# Substitutions in a minibinder against a Streptomyces STAS domain protein

The target was a STAS domain-containing protein from Streptomyces.

Target sequence: MDASSEDRPRGDVGFRQDGEGPVGVQYAAGGAWVIAARGDLDLTSLPPLDAALTAASAEHSQVILDVSGVTFGDSAFLNLMLRVHQNADLRVARPQPQLRRLLEITGADQVLDVRDDLDAVPRP

Starting binder sequence: GLIVIDFVFDGISEETMRILKKGFARYAREDLKEISEDVEVVEGPNYVEARYRDPDGNPVIIRLTFLN

The two are predicted to dock like this:
Amino acid sequence: MDASSEDRPRGDVGFRQDGEGPVGVQYAAGGAWVIAARGDLDLTSLPPLDAALTAASAEHSQVILDVSGVTFGDSAFLNLMLRVHQNADLRVARPQPQLRRLLEITGADQVLDVRDDLDAVPRP
Amino acid sequence: GLIVIDFVFDGISEETMRILKKGFARYAREDLKEISEDVEVVEGPNYVEARYRDPDGNPVIIRLTFLN
Repeated sequence: MDASSEDRPRGDVGFRQDGEGPVGVQYAAGGAWVIAARGDLDLTSLPPLDAALTAASAEHSQVILDVSGVTFGDSAFLNLMLRVHQNADLRVARPQPQLRRLLEITGADQVLDVRDDLDAVPRP
Repeated sequence: GLIVIDFVFDGISEETMRILKKGFARYAREDLKEISEDVEVVEGPNYVEARYRDPDGNPVIIRLTFLN
């Protein structure tokens, strides 16, 4: 993806072009803020995603983390998602099979709201 | 040789830890049972682990460790 915009995202409404690294496009949809994550996520690559999730959680009542572009995640990524879940309404959407397996093995799928689709409509 | 897979978590509430331990124990008893008849699940205050042998006979430990 050739997202080269250097414009700072606005925090309340709209669409943010993706940047480099693990944070892709961000946009408002159906009362939620959607953040796309991508690539290999570990302690060295996670800080920008952590910052994006923290900012979104402070500004929006629901955050949807679209993980369809995540090719690898370890316990550091799981830990980030679990910590955000403790402080915010987080939905994890479209995990690839290897990430879904990791969520199942660790029991994180029993904690996180994991969905196979990118449905921005709030659900109970 | 012994194979150890350790998932380490930090800053996780006690409620979340309890849910993770329960889900992991269920995974161990339901899914690992298909690989090994002798799956042992051991739970401590800040960890849970499954002990079993893989199909090649290697001893394996899968563990969740929770830091305070």

Nothing was measured at the bench, and every structure and effect on binding is a model's prediction.

## Mutant 1: E43I

As a result of E43I, predicted affinity for the target was neither gained nor lost. Position 43 lay on the binder's second strand, where neither glutamate nor isoleucine made lasting contact with the target, which probably explains why removing the charge mattered so little. The starting design remained the parent sequence.

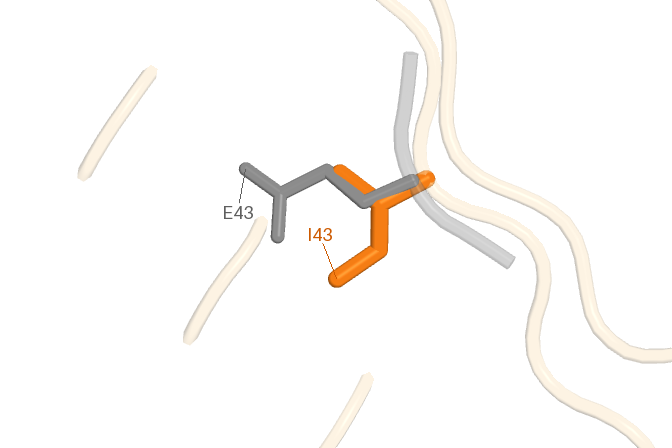
The E43I site, with the old side chain in gray and the new in orange; target residues, blue in close-ups, are too distant to appear here. These views use one predicted model apiece and draw its polar contacts as dashes; only those that persist from model to model count as bonds in the text.

## Mutant 2: D10P

When D10P was present, the binder's modelled hold on the target loosened greatly. D10, on the first strand, had formed a backbone hydrogen bond with target N79, whereas proline only grazed that residue. Binder G11 also lost its backbone hydrogen bond to target Q86, and binder T16 and L20 lost contact with target V111 and G107, respectively, although binder F7 gained contact with target I105.

Proline has no amide hydrogen and restricts the backbone, so it probably disturbed both the strand and the following loop. The substitution was discarded.

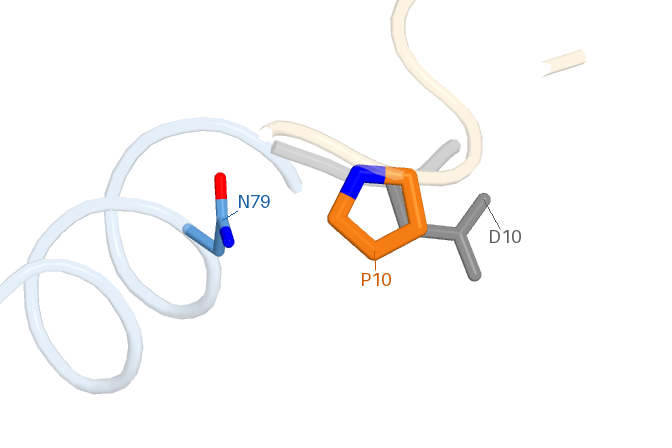
D10P beside target N79.

## Mutant 3: L20E

Next to the parent sequence, the L20E mutant was predicted to bind far worse. L20, on the binder's first helix, had rested against target G107, A108 and V111. Glutamate kept the latter two contacts but exchanged G107 for target L82. This placed a carboxylate among nonpolar side chains, where it would probably shed water without finding a compensating partner. Leucine was retained.

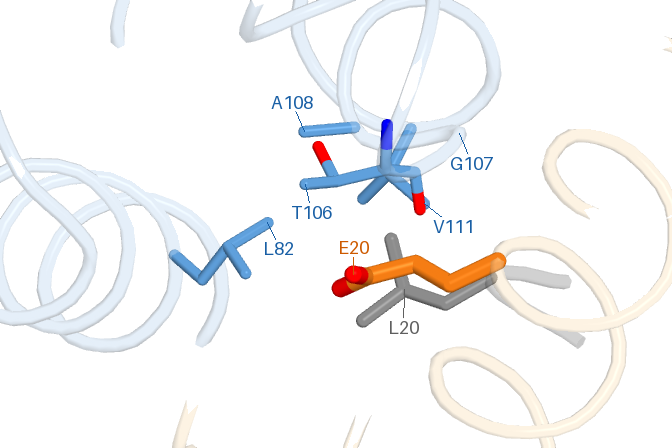
L20E among target L82, T106, G107, A108 and V111.

## Mutant 4: L64F

Carrying L64F, the binder was severely impaired in predicted binding. Both leucine and phenylalanine at this fourth-strand position touched target T106. Elsewhere, binder F7 gained contact with target L78, while binder I19 lost contact with target Q110. The larger, rigid ring may have displaced its neighbors, but the contacts alone did not explain so large a loss. The parent sequence was kept.

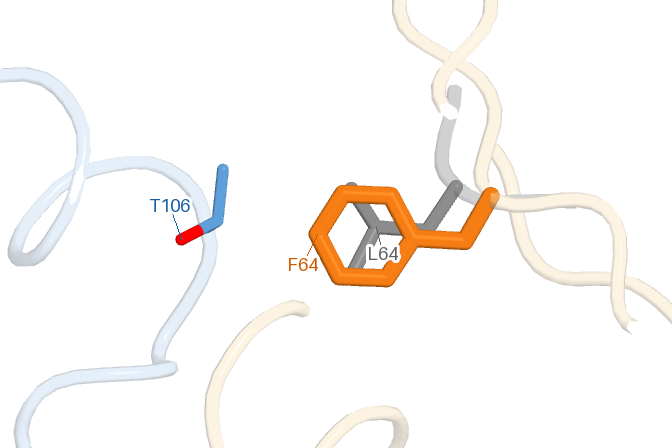
L64F next to target T106.

## Mutant 5: T16I

As a result of T16I, the binder gained predicted affinity. Threonine, on the first helix, had touched target V111, and isoleucine preserved that contact while also reaching target Q86.

Both side chains branch at the beta carbon, but isoleucine has an ethyl group in place of the hydroxyl. The extra nonpolar surface probably filled the space between these target residues more completely. The T16I mutant became the parent sequence.

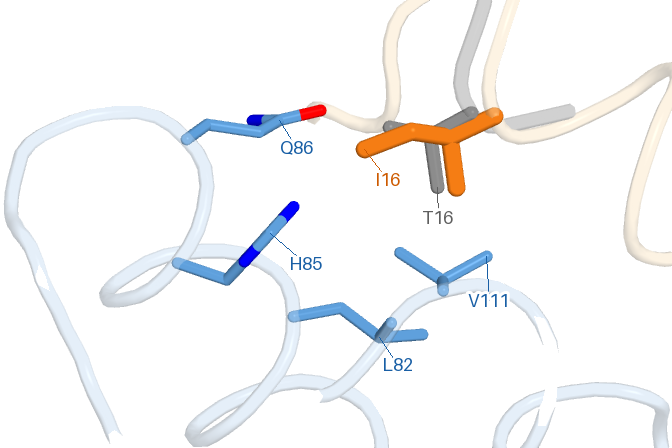
T16I with target L82, H85, Q86 and V111.

## Mutant 6: L64A

With L64A present, the computed hold on the target was much looser than that of the new parent sequence. Alanine on the fourth strand was too short to maintain leucine's contact with target T106 and probably left a cavity. Together with L64F, this suggested that the site required a side chain of intermediate size. L64 was retained.

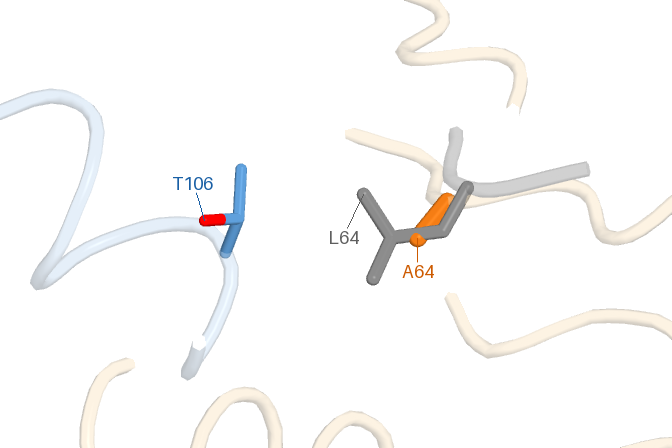
L64A and target T106.

## Mutant 7: Y47F

Compared with the parent sequence, the Y47F mutant was predicted to bind about equally well. The substitution removed a hydroxyl from the binder's third strand while preserving the aromatic ring. Neither residue consistently touched the target, so the hydroxyl apparently contributed little to the interface. The substitution was not carried forward.

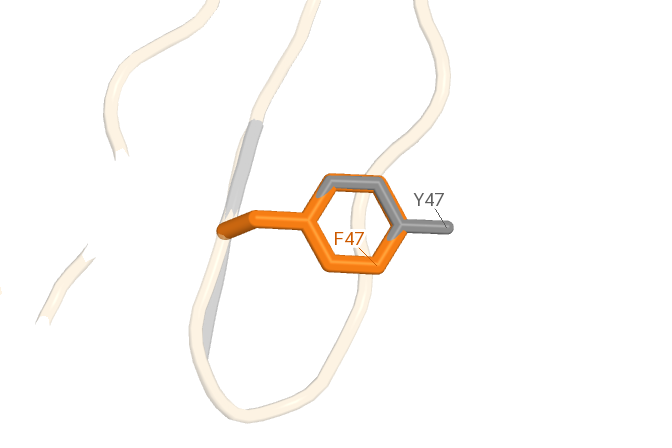
Y47F, with no target residue near enough to be shown.

## Mutant 8: V8I

Carrying V8I, the binder was essentially unchanged in predicted binding. Valine on the first strand made only glancing contact with target S75 and N79, and isoleucine did the same. The added carbon seemed to find no further surface to cover, despite lying next to the interface. V8 stayed in the parent sequence.

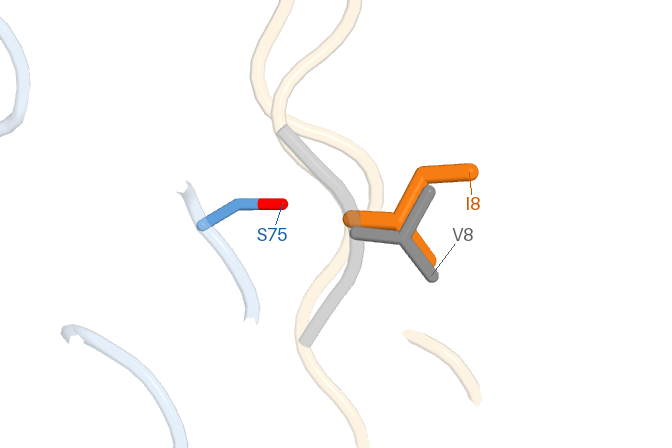
V8I near target S75.

## Mutant 9: L20V

As a result of L20V, much predicted affinity was lost. In the parent sequence, L20 extended from the first helix to target G107 and A108. Valine met target V111 instead, and binder F24 gained contact with target T106. The shorter, beta-branched side chain probably could not fill the space that leucine had occupied, and valine is also less favorable in a helix. The mutant was set aside.

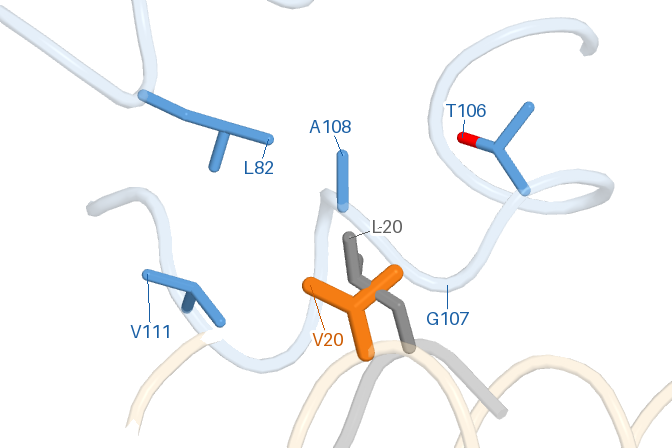
L20V amid target L82, T106, G107, A108 and V111.

## Mutant 10: D10R

When D10R was present, the binder's modelled grip held steady. Arginine reversed the charge at this first-strand position but preserved the backbone hydrogen bond to target N79. The contrast with proline suggested that position 10 contributed through its main chain, leaving some freedom in the side chain. The parent sequence kept D10.

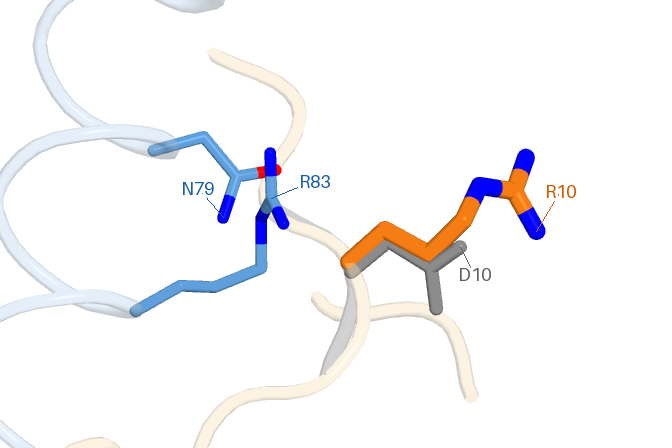
D10R alongside target N79 and R83.

## Mutant 11: L20I

Next to the parent sequence, the L20I mutant bound far worse in the prediction. Isoleucine touched target L82 and V111 in place of G107 and A108. New contacts from binder F24 to target T106 and from binder I62 to target I105 did not make up the difference.

Leucine and isoleucine are isomers, so size and hydrophobicity were evidently insufficient. The glutamate, valine and isoleucine results together implied that this helical site needed both leucine's nonpolar character and its branching farther from the backbone. L20 was again retained.

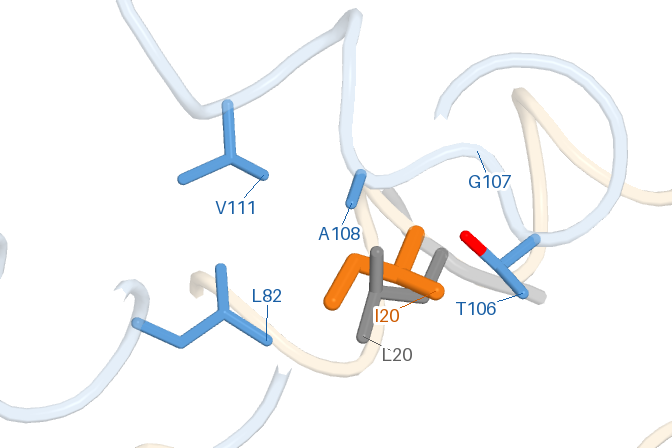
L20I surrounded by target L82, T106, G107, A108 and V111.

## Mutant 12: L64I

Carrying L64I, the binder roughly matched the parent sequence in computed binding. Isoleucine maintained the contact with target T106. Unlike position 20, this strand position accepted a different branching pattern, and the losses with alanine and phenylalanine suggested that a medium-sized aliphatic group was what mattered. The substitution was not adopted.

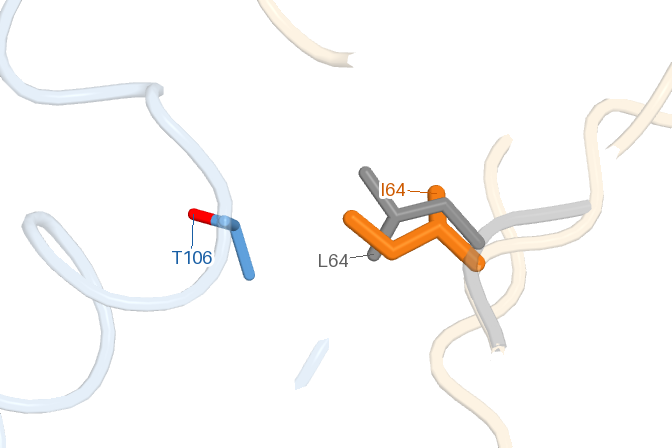
L64I beside target T106.

## Mutant 13: F24H

As a result of F24H, predicted affinity rose. Phenylalanine on the first helix had lain against target I105, whereas histidine formed a hydrogen bond to that residue's backbone. Histidine retains a flat ring but adds an NH group that can donate to a carbonyl oxygen, which plausibly accounted for the gain.

Binder D31 also came close to the similarly charged target E104, but any repulsion was apparently outweighed. F24H joined T16I in the parent sequence.

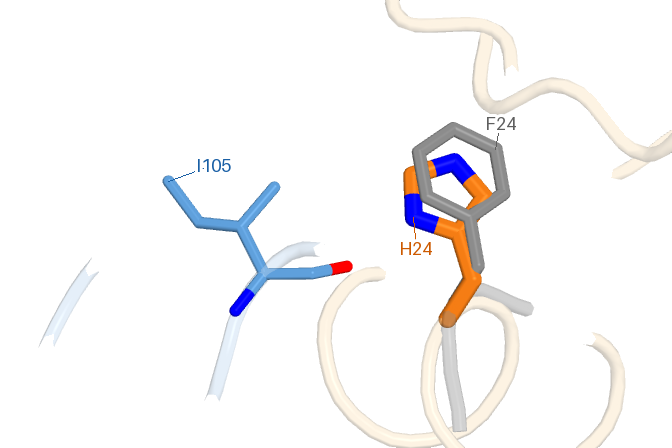
F24H next to target I105.

## Mutant 14: S13E

With S13E present, the expected hold on the target stayed about the same. Serine, in the loop before the first helix, made a backbone hydrogen bond with target Q86. Glutamate preserved this bond and also leaned against Q86. As at position 10, the backbone interaction seemed to matter more than the side chain. S13 was kept.

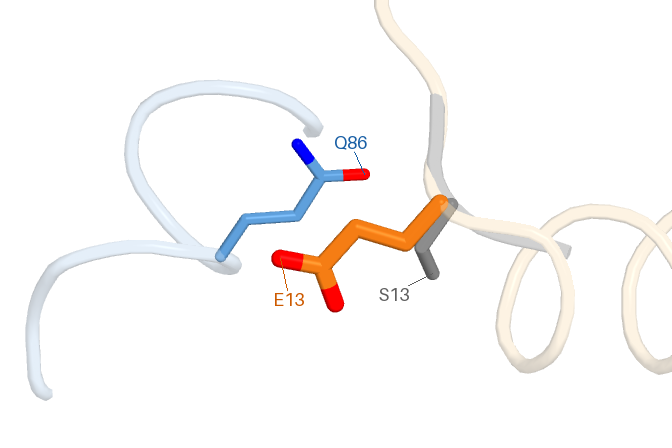
S13E with target Q86.

## Mutant 15: R26N

Relative to the parent sequence, the R26N mutant was predicted to bind about as well. Arginine on the first helix only brushed target D109 and Q110, and the shorter asparagine made no persistent contact. Although arginine can pair with aspartate, this peripheral encounter appeared to contribute little. The parent sequence was unchanged.

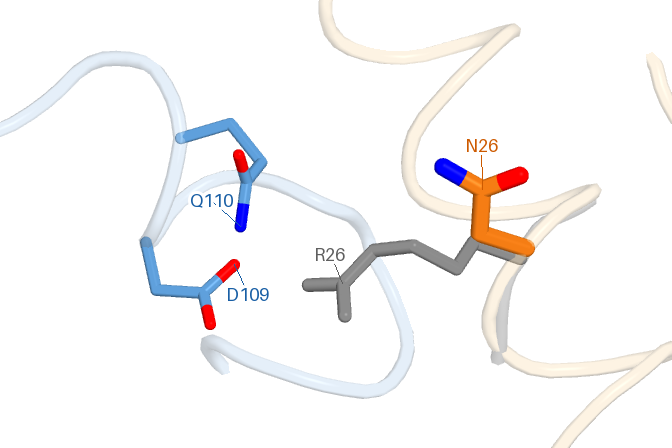
R26N near target D109 and Q110.

## Mutant 16: R26L

Carrying R26L, the binder was neither improved nor impaired in predicted binding. Leucine lightly touched target Q110, and binder F7 gained contact with target I105 without evident benefit. Charged, polar and nonpolar residues thus performed alike at position 26, consistent with a site at the rim of the interface. R26 was retained.

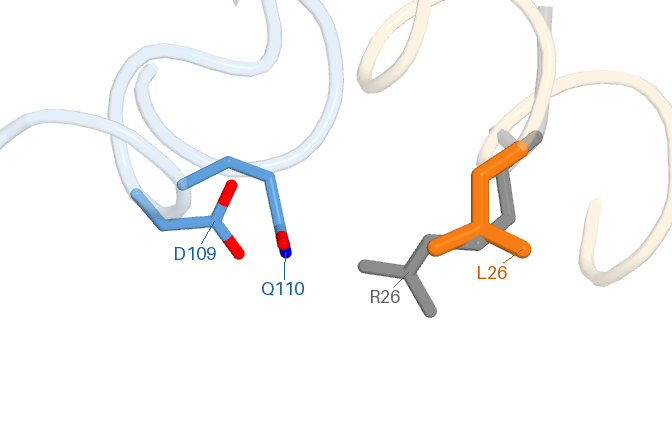
R26L with target D109 and Q110.

## The final design and what the target favored

The best design was T16I/F24H. It was predicted to bind far better than the starting design, and its interface was modelled with confidence.

Final binder sequence: GLIVIDFVFDGISEEIMRILKKGHARYAREDLKEISEDVEVVEGPNYVEARYRDPDGNPVIIRLTFLN

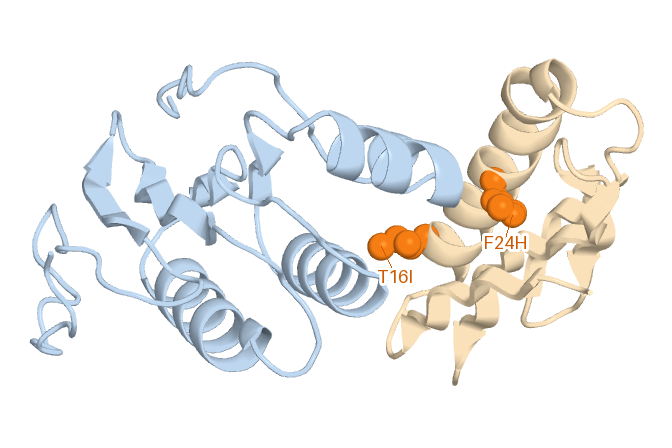
The final complex, with the target in pale blue, the binder in pale orange and the T16I/F24H side chains as orange spheres.

The predictions favored a largely nonpolar binder face against the target's helices, supported by backbone hydrogen bonds. On the binder's first strand, F7 covered target S75, L102 and T106, while F9 covered target L78, N79, L82 and T106. Binder I12 met target L82, binder I19 met target Q110 and V111, and binder Y27 met target I105. These positions were never varied, so their best side chains remained unknown.

Among the binder positions tested, the models preferred isoleucine over threonine at 16, against target Q86 and V111, and specifically leucine at 20, against target G107, A108 and V111. They favored histidine at 24, hydrogen bonded to the backbone of target I105, and either leucine or isoleucine at 64, against target T106. Backbone hydrogen bonds joined binder V8 to target S75, binder D10 to target N79, and binder G11 and S13 to target Q86.

The substitutions tried at binder positions 8, 13, 26, 43 and 47 made little predicted difference, as did arginine at 10. The predictions argued strongly against proline at 10, a negative charge or beta branching at 20, and either a very small side chain or an aromatic ring at 64.